Mutations in a minibinder against a DUF1934 domain-containing protein

The target is a DUF1934 domain-containing protein from Mycoplasmatota.

Target sequence: MKIKFLSVSLQNEEEKKIEFTSELERSYENGFDVLFFKEPTKGIPNQIEIKEGRINIFAGPTTLMMKSNQWSENPFELDLEGKITSITLYTFLKYLDYDNEKQIYKFGYDLSYSPNNKDLIGQFNVTLEIE

Starting binder sequence: MKIEKLIKLQKKLIKILMERGDEEGAKAVLSKYIEIKGYIKYGQISDEDPEVKKAIEELEEAIKKLQ

Modelled complex:
């Protein structure tokens, strides 16, 4: 089983595209469609968990949790030369579409320093094609 | 590794800016830190990229000016 991952991000008017195909391990847990795969160059583990109105992304040490049409709080920890600093980042799931016949997810989210779109870190549009 | 040095300098600069109360400056560096961490996760950056060397030099200069 394979997954084709495409992410297009926009930060400070710069667009970045990340695209790869990897081996997929798929399961269903607690109502989530659980997609586990590794980035093919360095083997970094990625897990994306999807159910109606909710997406959780685990990419290495990074965790992002998001909900449809609302801002969600995500704790973010930094080790600043031995001093652990925690800040809150905010996610907003703008859309989540699933084509069951083609096995394609498409979703978009915003990442921000505040629970609004005035302090954006980035905007992300992701396509997951399962085969 | 040059990428590891880049990350260490970003963290050092974020710490300095936070200690000086410069929240907007700290956010700007933090936004670049988050972007670079994303590129590392997906294999989109290497030690050989000329932008890595340039970013290190800029961070070293910025830190020097604040100390």

All structures and binding changes here are computed predictions, not laboratory measurements.

1. For the Ile7Val and Gly43Pro variant, predicted affinity falls sharply relative to the starting binder, which is the reference until a step improves on it. In the binder, Ile7 has no steady target contact, while Gly43 lies in a loop that grazes the target's Glu39 and Thr41. The variant cannot be placed reliably on the target. Proline may restrict a turn that needs glycine's flexibility, but neither mutation is tested alone.

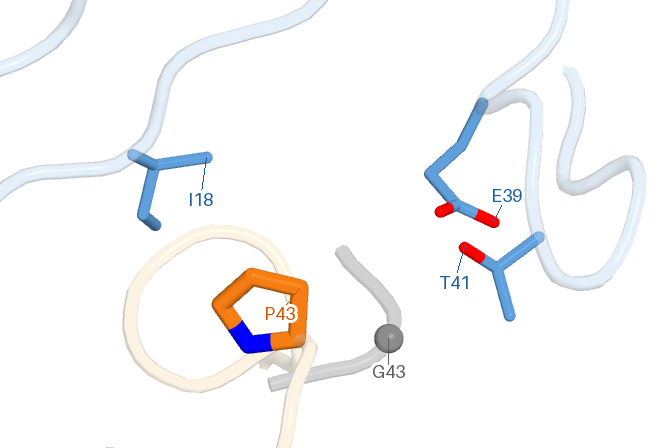
Gly43Pro overlaid on the reference pose, with the old residue in gray, the new one in orange and target Ile18, Glu39 and Thr41 in blue. The close-ups each come from a single predicted structure, whose polar contacts are dashed; the discussion ignores those that don't recur across predictions.

2. Carrying Ile14Phe and Ser31Asn, the binder is predicted to bind far worse than the reference. Its Ile14, in helix 1, rests against target Leu80, and its Ser31, in helix 2, hydrogen-bonds to target Tyr113. Both replacements are larger and could crowd these sites, though there is no dependable model of the complex to show it.

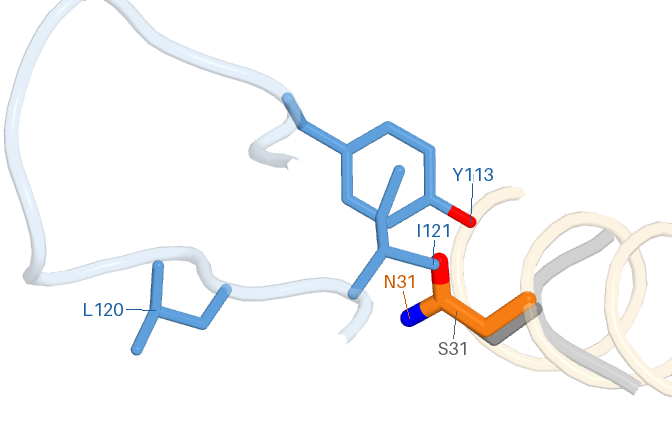
Ser31Asn overlaid on the reference pose, near target Tyr113, Leu120 and Ile121.

3. With Tyr33Phe, the design is expected to be a much weaker binder than the reference. Binder Tyr33, in helix 2, lies against target Phe76 and Leu78. Phenylalanine keeps the ring and drops only the hydroxyl, yet no convincing binding arrangement remains. The contacts do not explain the loss.

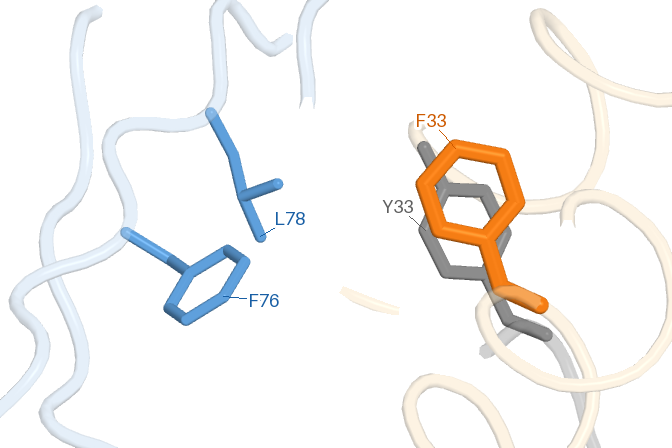
Tyr33Phe beside target Phe76 and Leu78.

4. For the Gly38Tyr variant, predicted affinity rises sharply, and it becomes the reference. Glycine at this helix 2 position makes no steady contact. Tyrosine reaches the target's strands, packing against Ile18 and Phe124 and hydrogen-bonding to Ser7, so it probably fills unused space with a ring for the nonpolar residues and a hydroxyl for the polar one. Backbone hydrogen bonds also appear from binder Ser31, Lys41 and Gly43 to target Asn12, Asn46 and Thr41, respectively.

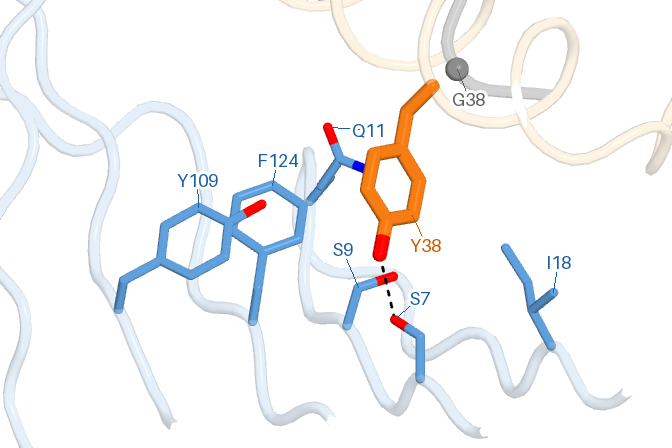
Gly38Tyr among target Ser7, Ser9, Ile18 and Phe124.

5. Carrying Lys41Met and Gln44Met, the binder is predicted to bind far worse than the reference. Its Lys41, late in helix 2, touches target Ala59 and shares a backbone hydrogen bond with target Asn46, while its loop residue Gln44 meets target Ile18. The variant has no reliable placement. This end of the helix may need a polar side chain at one or both positions.

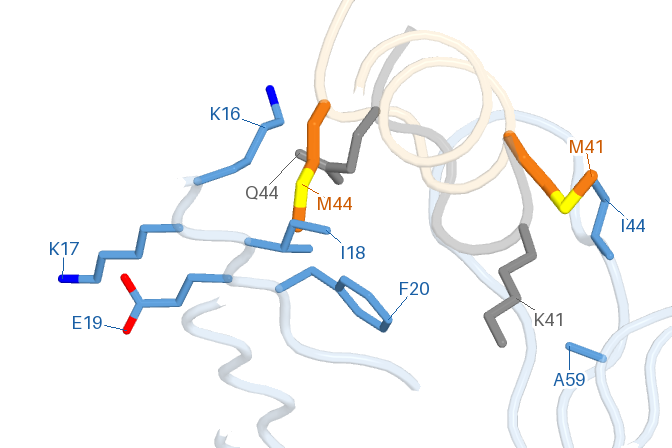
Lys41Met and Gln44Met overlaid on the reference pose, near target Ile18, Phe20, Ile44 and Ala59.

6. With Lys27Ile and Tyr33Ile, the design is expected to be a much weaker binder than the reference. Binder Lys27, early in helix 2, forms a salt bridge with target Asp119 and meets target Tyr113 through packing and a backbone hydrogen bond. The mutations remove both that charge and the ring facing target Phe76 and Leu78, and the modelled complex becomes uncertain. Given step 3, losing Tyr33 could be enough.

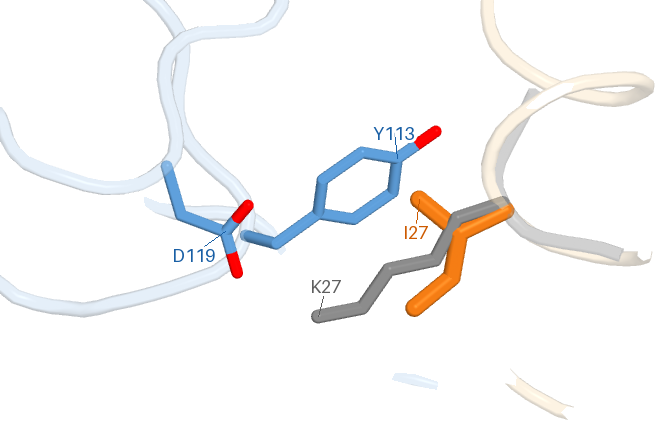
Lys27Ile overlaid on the reference pose, beside target Tyr113 and Asp119.

7. For the Lys41Asn and Ala55Leu variant, predicted affinity rises, and both mutations join Gly38Tyr in the reference. Binder Asn41 keeps lysine's contacts with target Asn46 and Ala59, and adds hydrogen bonds to the target's Ala59 backbone and Thr62. A short amide that both donates and accepts hydrogen bonds seems to suit this spot. Binder Tyr38 also gains packing against target Ser9, and binder Tyr42 against Ala59. Position 55, in helix 3, has no steady target contact before or after, but leucine could help indirectly, so the gain belongs to the pair.

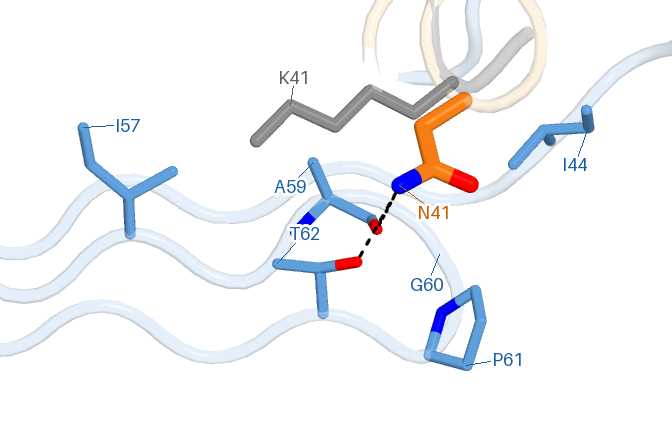
Lys41Asn near target Ala59, Gly60, Pro61 and Thr62.

8. Carrying Lys11Glu and Tyr38Arg, the binder is predicted to bind like the reference, which stays unchanged. In helix 1, Lys11 leans on target Leu80, whereas glutamate only brushes it and neighbouring Asp79. Binder Arg38 retains the hydrogen bond to target Ser7 and the packing against Phe124, but gives up target Ser9 and Ile18. Its long stem and polar tip appear to cover much of tyrosine's role.

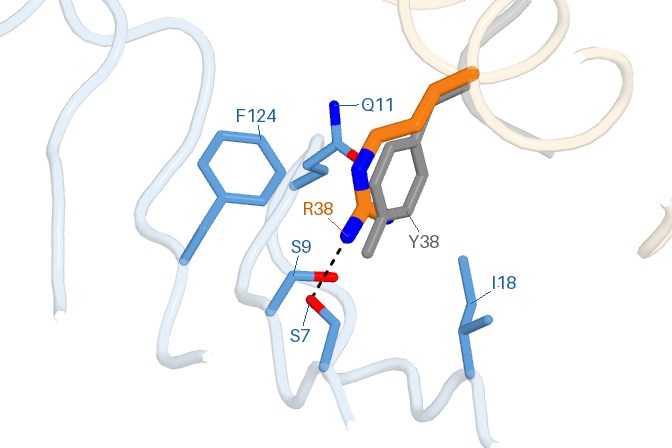
Tyr38Arg among target Ser7, Ser9, Ile18 and Phe124.

9. With Ile34Leu, the design is expected to be about as strong a binder as the reference, and the mutation is not kept. From the middle of helix 2, both side chains contact target Phe76 and Ile121, and leucine also reaches target Leu89. This hydrophobic patch seems to accept either shape, with no evident benefit from the added contact.

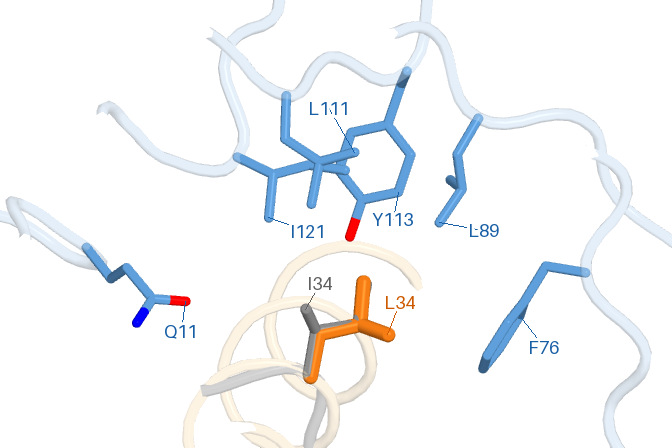
Ile34Leu facing target Phe76, Leu89 and Ile121.

10. For the Tyr38Lys and Tyr42Met variant, predicted affinity falls relative to the reference. Binder Lys38 still touches target Phe124, but leaves Ile18 and hydrogen-bonds to target Ser9 and Gln11 instead of Ser7. At the end of helix 2, Met42 keeps target Phe5 and Phe20 but loses Ile18, Asn46 and Ala59. A flexible methionine probably covers this surface less well than a broad ring, although either mutation could be responsible.

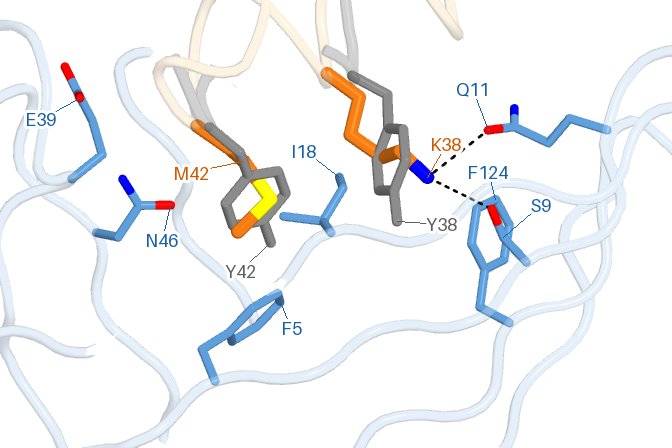
Tyr42Met and Tyr38Lys with target Phe5, Ser9, Gln11, Ile18, Asn46 and Phe124.

11. Carrying Lys27Tyr and Glu51Gln, the binder is predicted to bind far worse than the reference. Tyrosine cannot reproduce lysine's salt bridge to target Asp119 and may be too bulky beside target Tyr113. Binder Glu51, in helix 3, has no steady target contact but could matter to the fold. No trustworthy complex emerges, leaving the cause open.

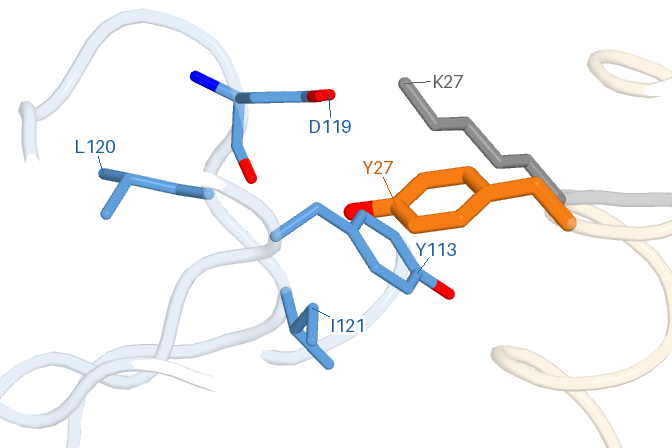
Lys27Tyr overlaid on the reference pose, near target Tyr113, Asp119 and Ile121.

12. With Lys27Val, the design is expected to bind about as well as the reference, which keeps lysine. Valine still packs against target Tyr113, now also touched by binder Ile34, but loses the backbone hydrogen bond there and the salt bridge to target Asp119. The charge therefore looks dispensable, and its loss alone is unlikely to explain steps 6 and 11.

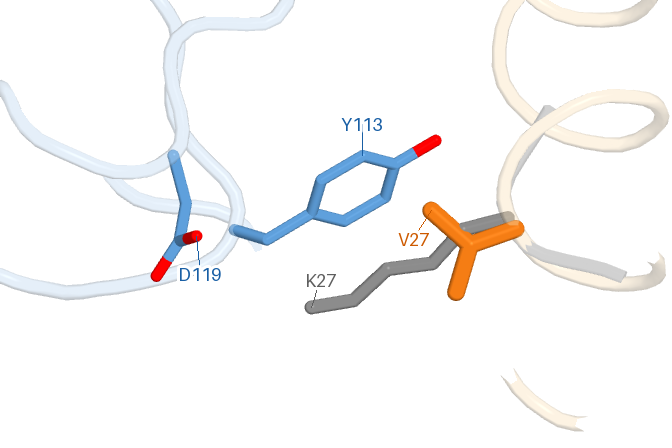
Lys27Val beside target Tyr113 and Asp119.

13. For the Met18Val and Tyr38Gln variant, predicted affinity stays level, and the reference stands. In helix 1, Met18 just reaches target Leu80 and Thr85, while valine makes no steady contact. Binder Gln38 stays against target Phe124 and hydrogen-bonds to target Gln11, giving up tyrosine's other contacts. As with arginine, reach combined with a polar end may suffice.

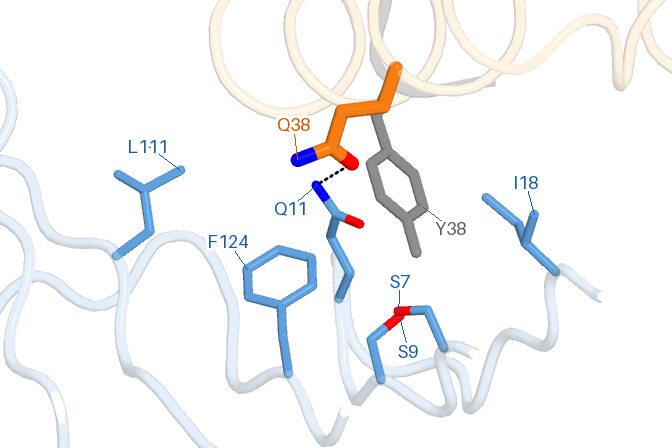
Tyr38Gln among target Ser7, Gln11, Ile18 and Phe124.

14. Carrying Met18Gln, the binder is predicted to bind worse than the reference. Glutamine keeps the faint contact with target Leu80 and loses the one with Thr85, which hardly explains the drop. Since valine is tolerated in step 13 without steady contact, a nonpolar residue here may mainly support the binder's own fold.

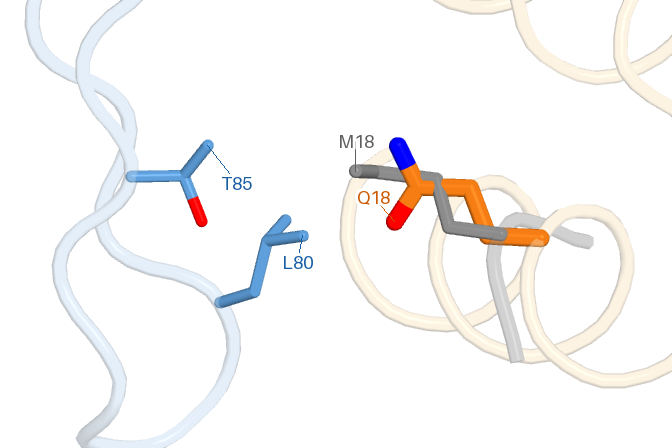
Met18Gln near target Leu80 and Thr85.

15. With Ser31Gly and Glu35Gly, the design is expected to be a much weaker binder than the reference. Binder Ser31 hydrogen-bonds with target Asn12 and Tyr113, while binder Glu35 packs against target Gln11 and also bonds to Asn12. The variant's position on the target is unresolved. The glycines remove both side chains and probably loosen helix 2 as well.

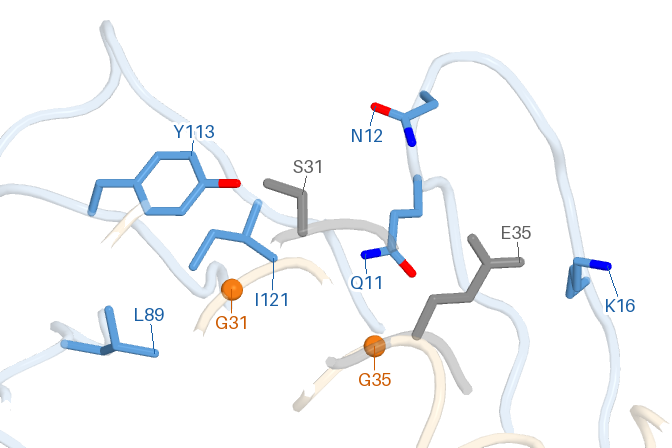
Ser31Gly and Glu35Gly near target Gln11, Asn12 and Tyr113.

16. For the Ile34Ala and Glu51Ala variant, predicted affinity falls far below that of the reference. There is no reliable bound model, but alanine is probably too short to replace isoleucine against target Phe76 and Ile121. Binder Glu51 also changes in the large loss of step 11, so it cannot be dismissed despite lacking steady target contact.

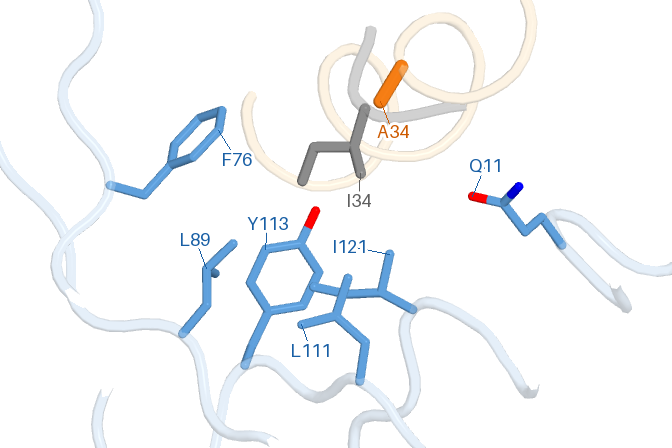
Ile34Ala overlaid on the reference pose, facing target Phe76, Leu89 and Ile121.

17. Carrying Lys11Ile, the binder is predicted to bind like the reference, and the mutation is not kept. Both residues rest on target Leu80. Lysine's hydrocarbon stem apparently already supplies the nonpolar contact that isoleucine offers.

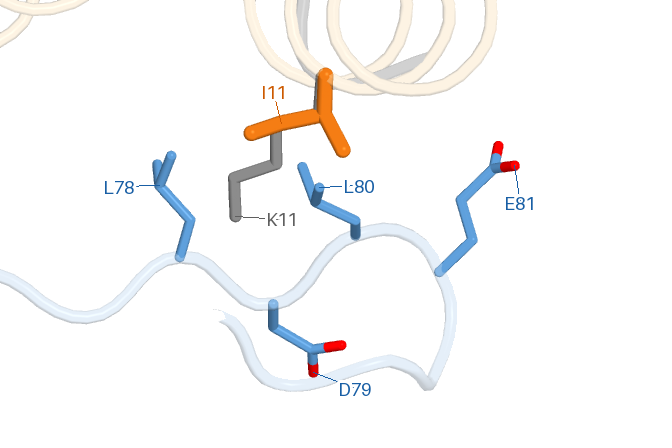
Lys11Ile beside target Leu78, Asp79, Leu80 and Glu81.

18. With Tyr38Phe, the design is expected to be a weaker binder than the reference. Without its hydroxyl, the ring loses the hydrogen bond to target Ser7 and moves from the target's Ser9, Ile18 and Phe124 to its Ala59, Thr62 and Leu64. Binder Ser31 and Glu35 lose their bonds to target Asn12, and binder Ile34 trades target Ile121 for Leu89. A polar tip seems to hold residue 38 in place, consistent with arginine, lysine and glutamine all staying against Phe124.

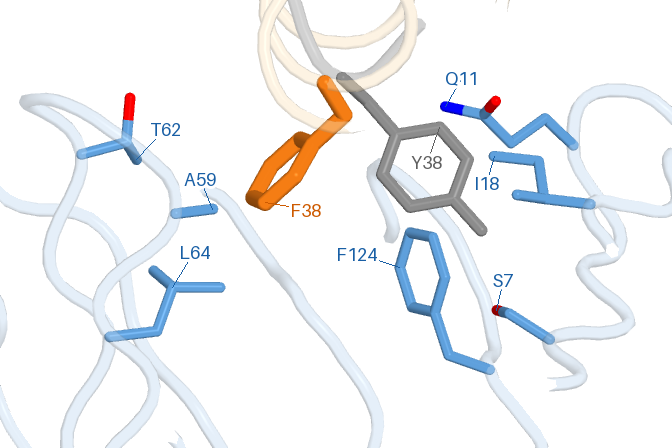
Tyr38Phe with target Ser7, Ile18, Ala59, Thr62, Leu64 and Phe124.

19. For the Glu35Leu variant, predicted affinity falls sharply relative to the reference. Leucine removes a negative charge near target Glu14, keeps contact with target Gln11 and adds Phe124, but cannot make glutamate's hydrogen bond to target Asn12. Binder Ser31 shifts a backbone hydrogen bond from Asn12 to Gln11, and target Ser9 loses its packing with binder Tyr38 while bonding to binder Tyr39. The original polar arrangement may be worth more than the added packing and relief of repulsion.

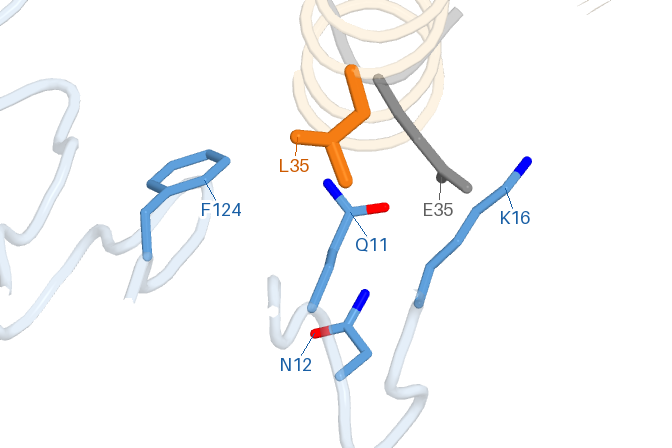
Glu35Leu near target Gln11, Asn12, Lys16 and Phe124.

The best design overall is the reference from step 7, carrying Gly38Tyr, Lys41Asn and Ala55Leu. It is predicted to bind far better than the starting binder, and its interface is modelled with confidence.

Final binder sequence: MKIEKLIKLQKKLIKILMERGDEEGAKAVLSKYIEIKYYINYGQISDEDPEVKKLIEELEEAIKKLQ

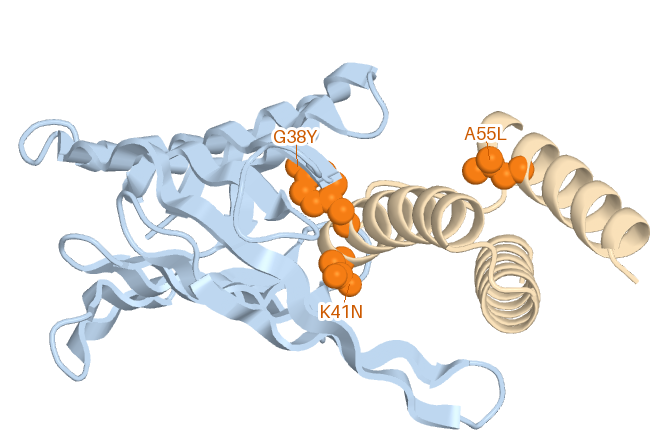
The final complex, with the target in pale blue, the binder in pale orange and side chains that differ from the start as orange spheres.

Against this target, the predictions favor a binder whose helix 2 combines hydrophobic packing with well-placed polar groups. Binder position 38 benefits from a long side chain that reaches target Phe124 and ends in a hydrogen-bonding group: tyrosine gives the large gain, and arginine and glutamine hold level in paired mutations. The favored binder also has Tyr33 and either isoleucine or leucine at 34 against the patch around target Phe76. Its Ser31 and Glu35 bond to target Asn12, its Asn41 to target Ala59 and Thr62, and its Tyr42 covers target Phe5, Ile18 and Phe20. Helix 1 adds packing around target Leu80, where binder position 11 accepts lysine or isoleucine, and position 27 in helix 2 accepts lysine or valine.

The predictions disfavor removing the hydroxyl from binder Tyr33 or Tyr38, replacing Glu35 with leucine, and putting glutamine at 18. On the less certain evidence of paired mutations, they also argue against glycines at 31 and 35, alanine at 34, proline at 43, methionine at 41, 42 or 44, and bulkier residues at 14, 27 or 31.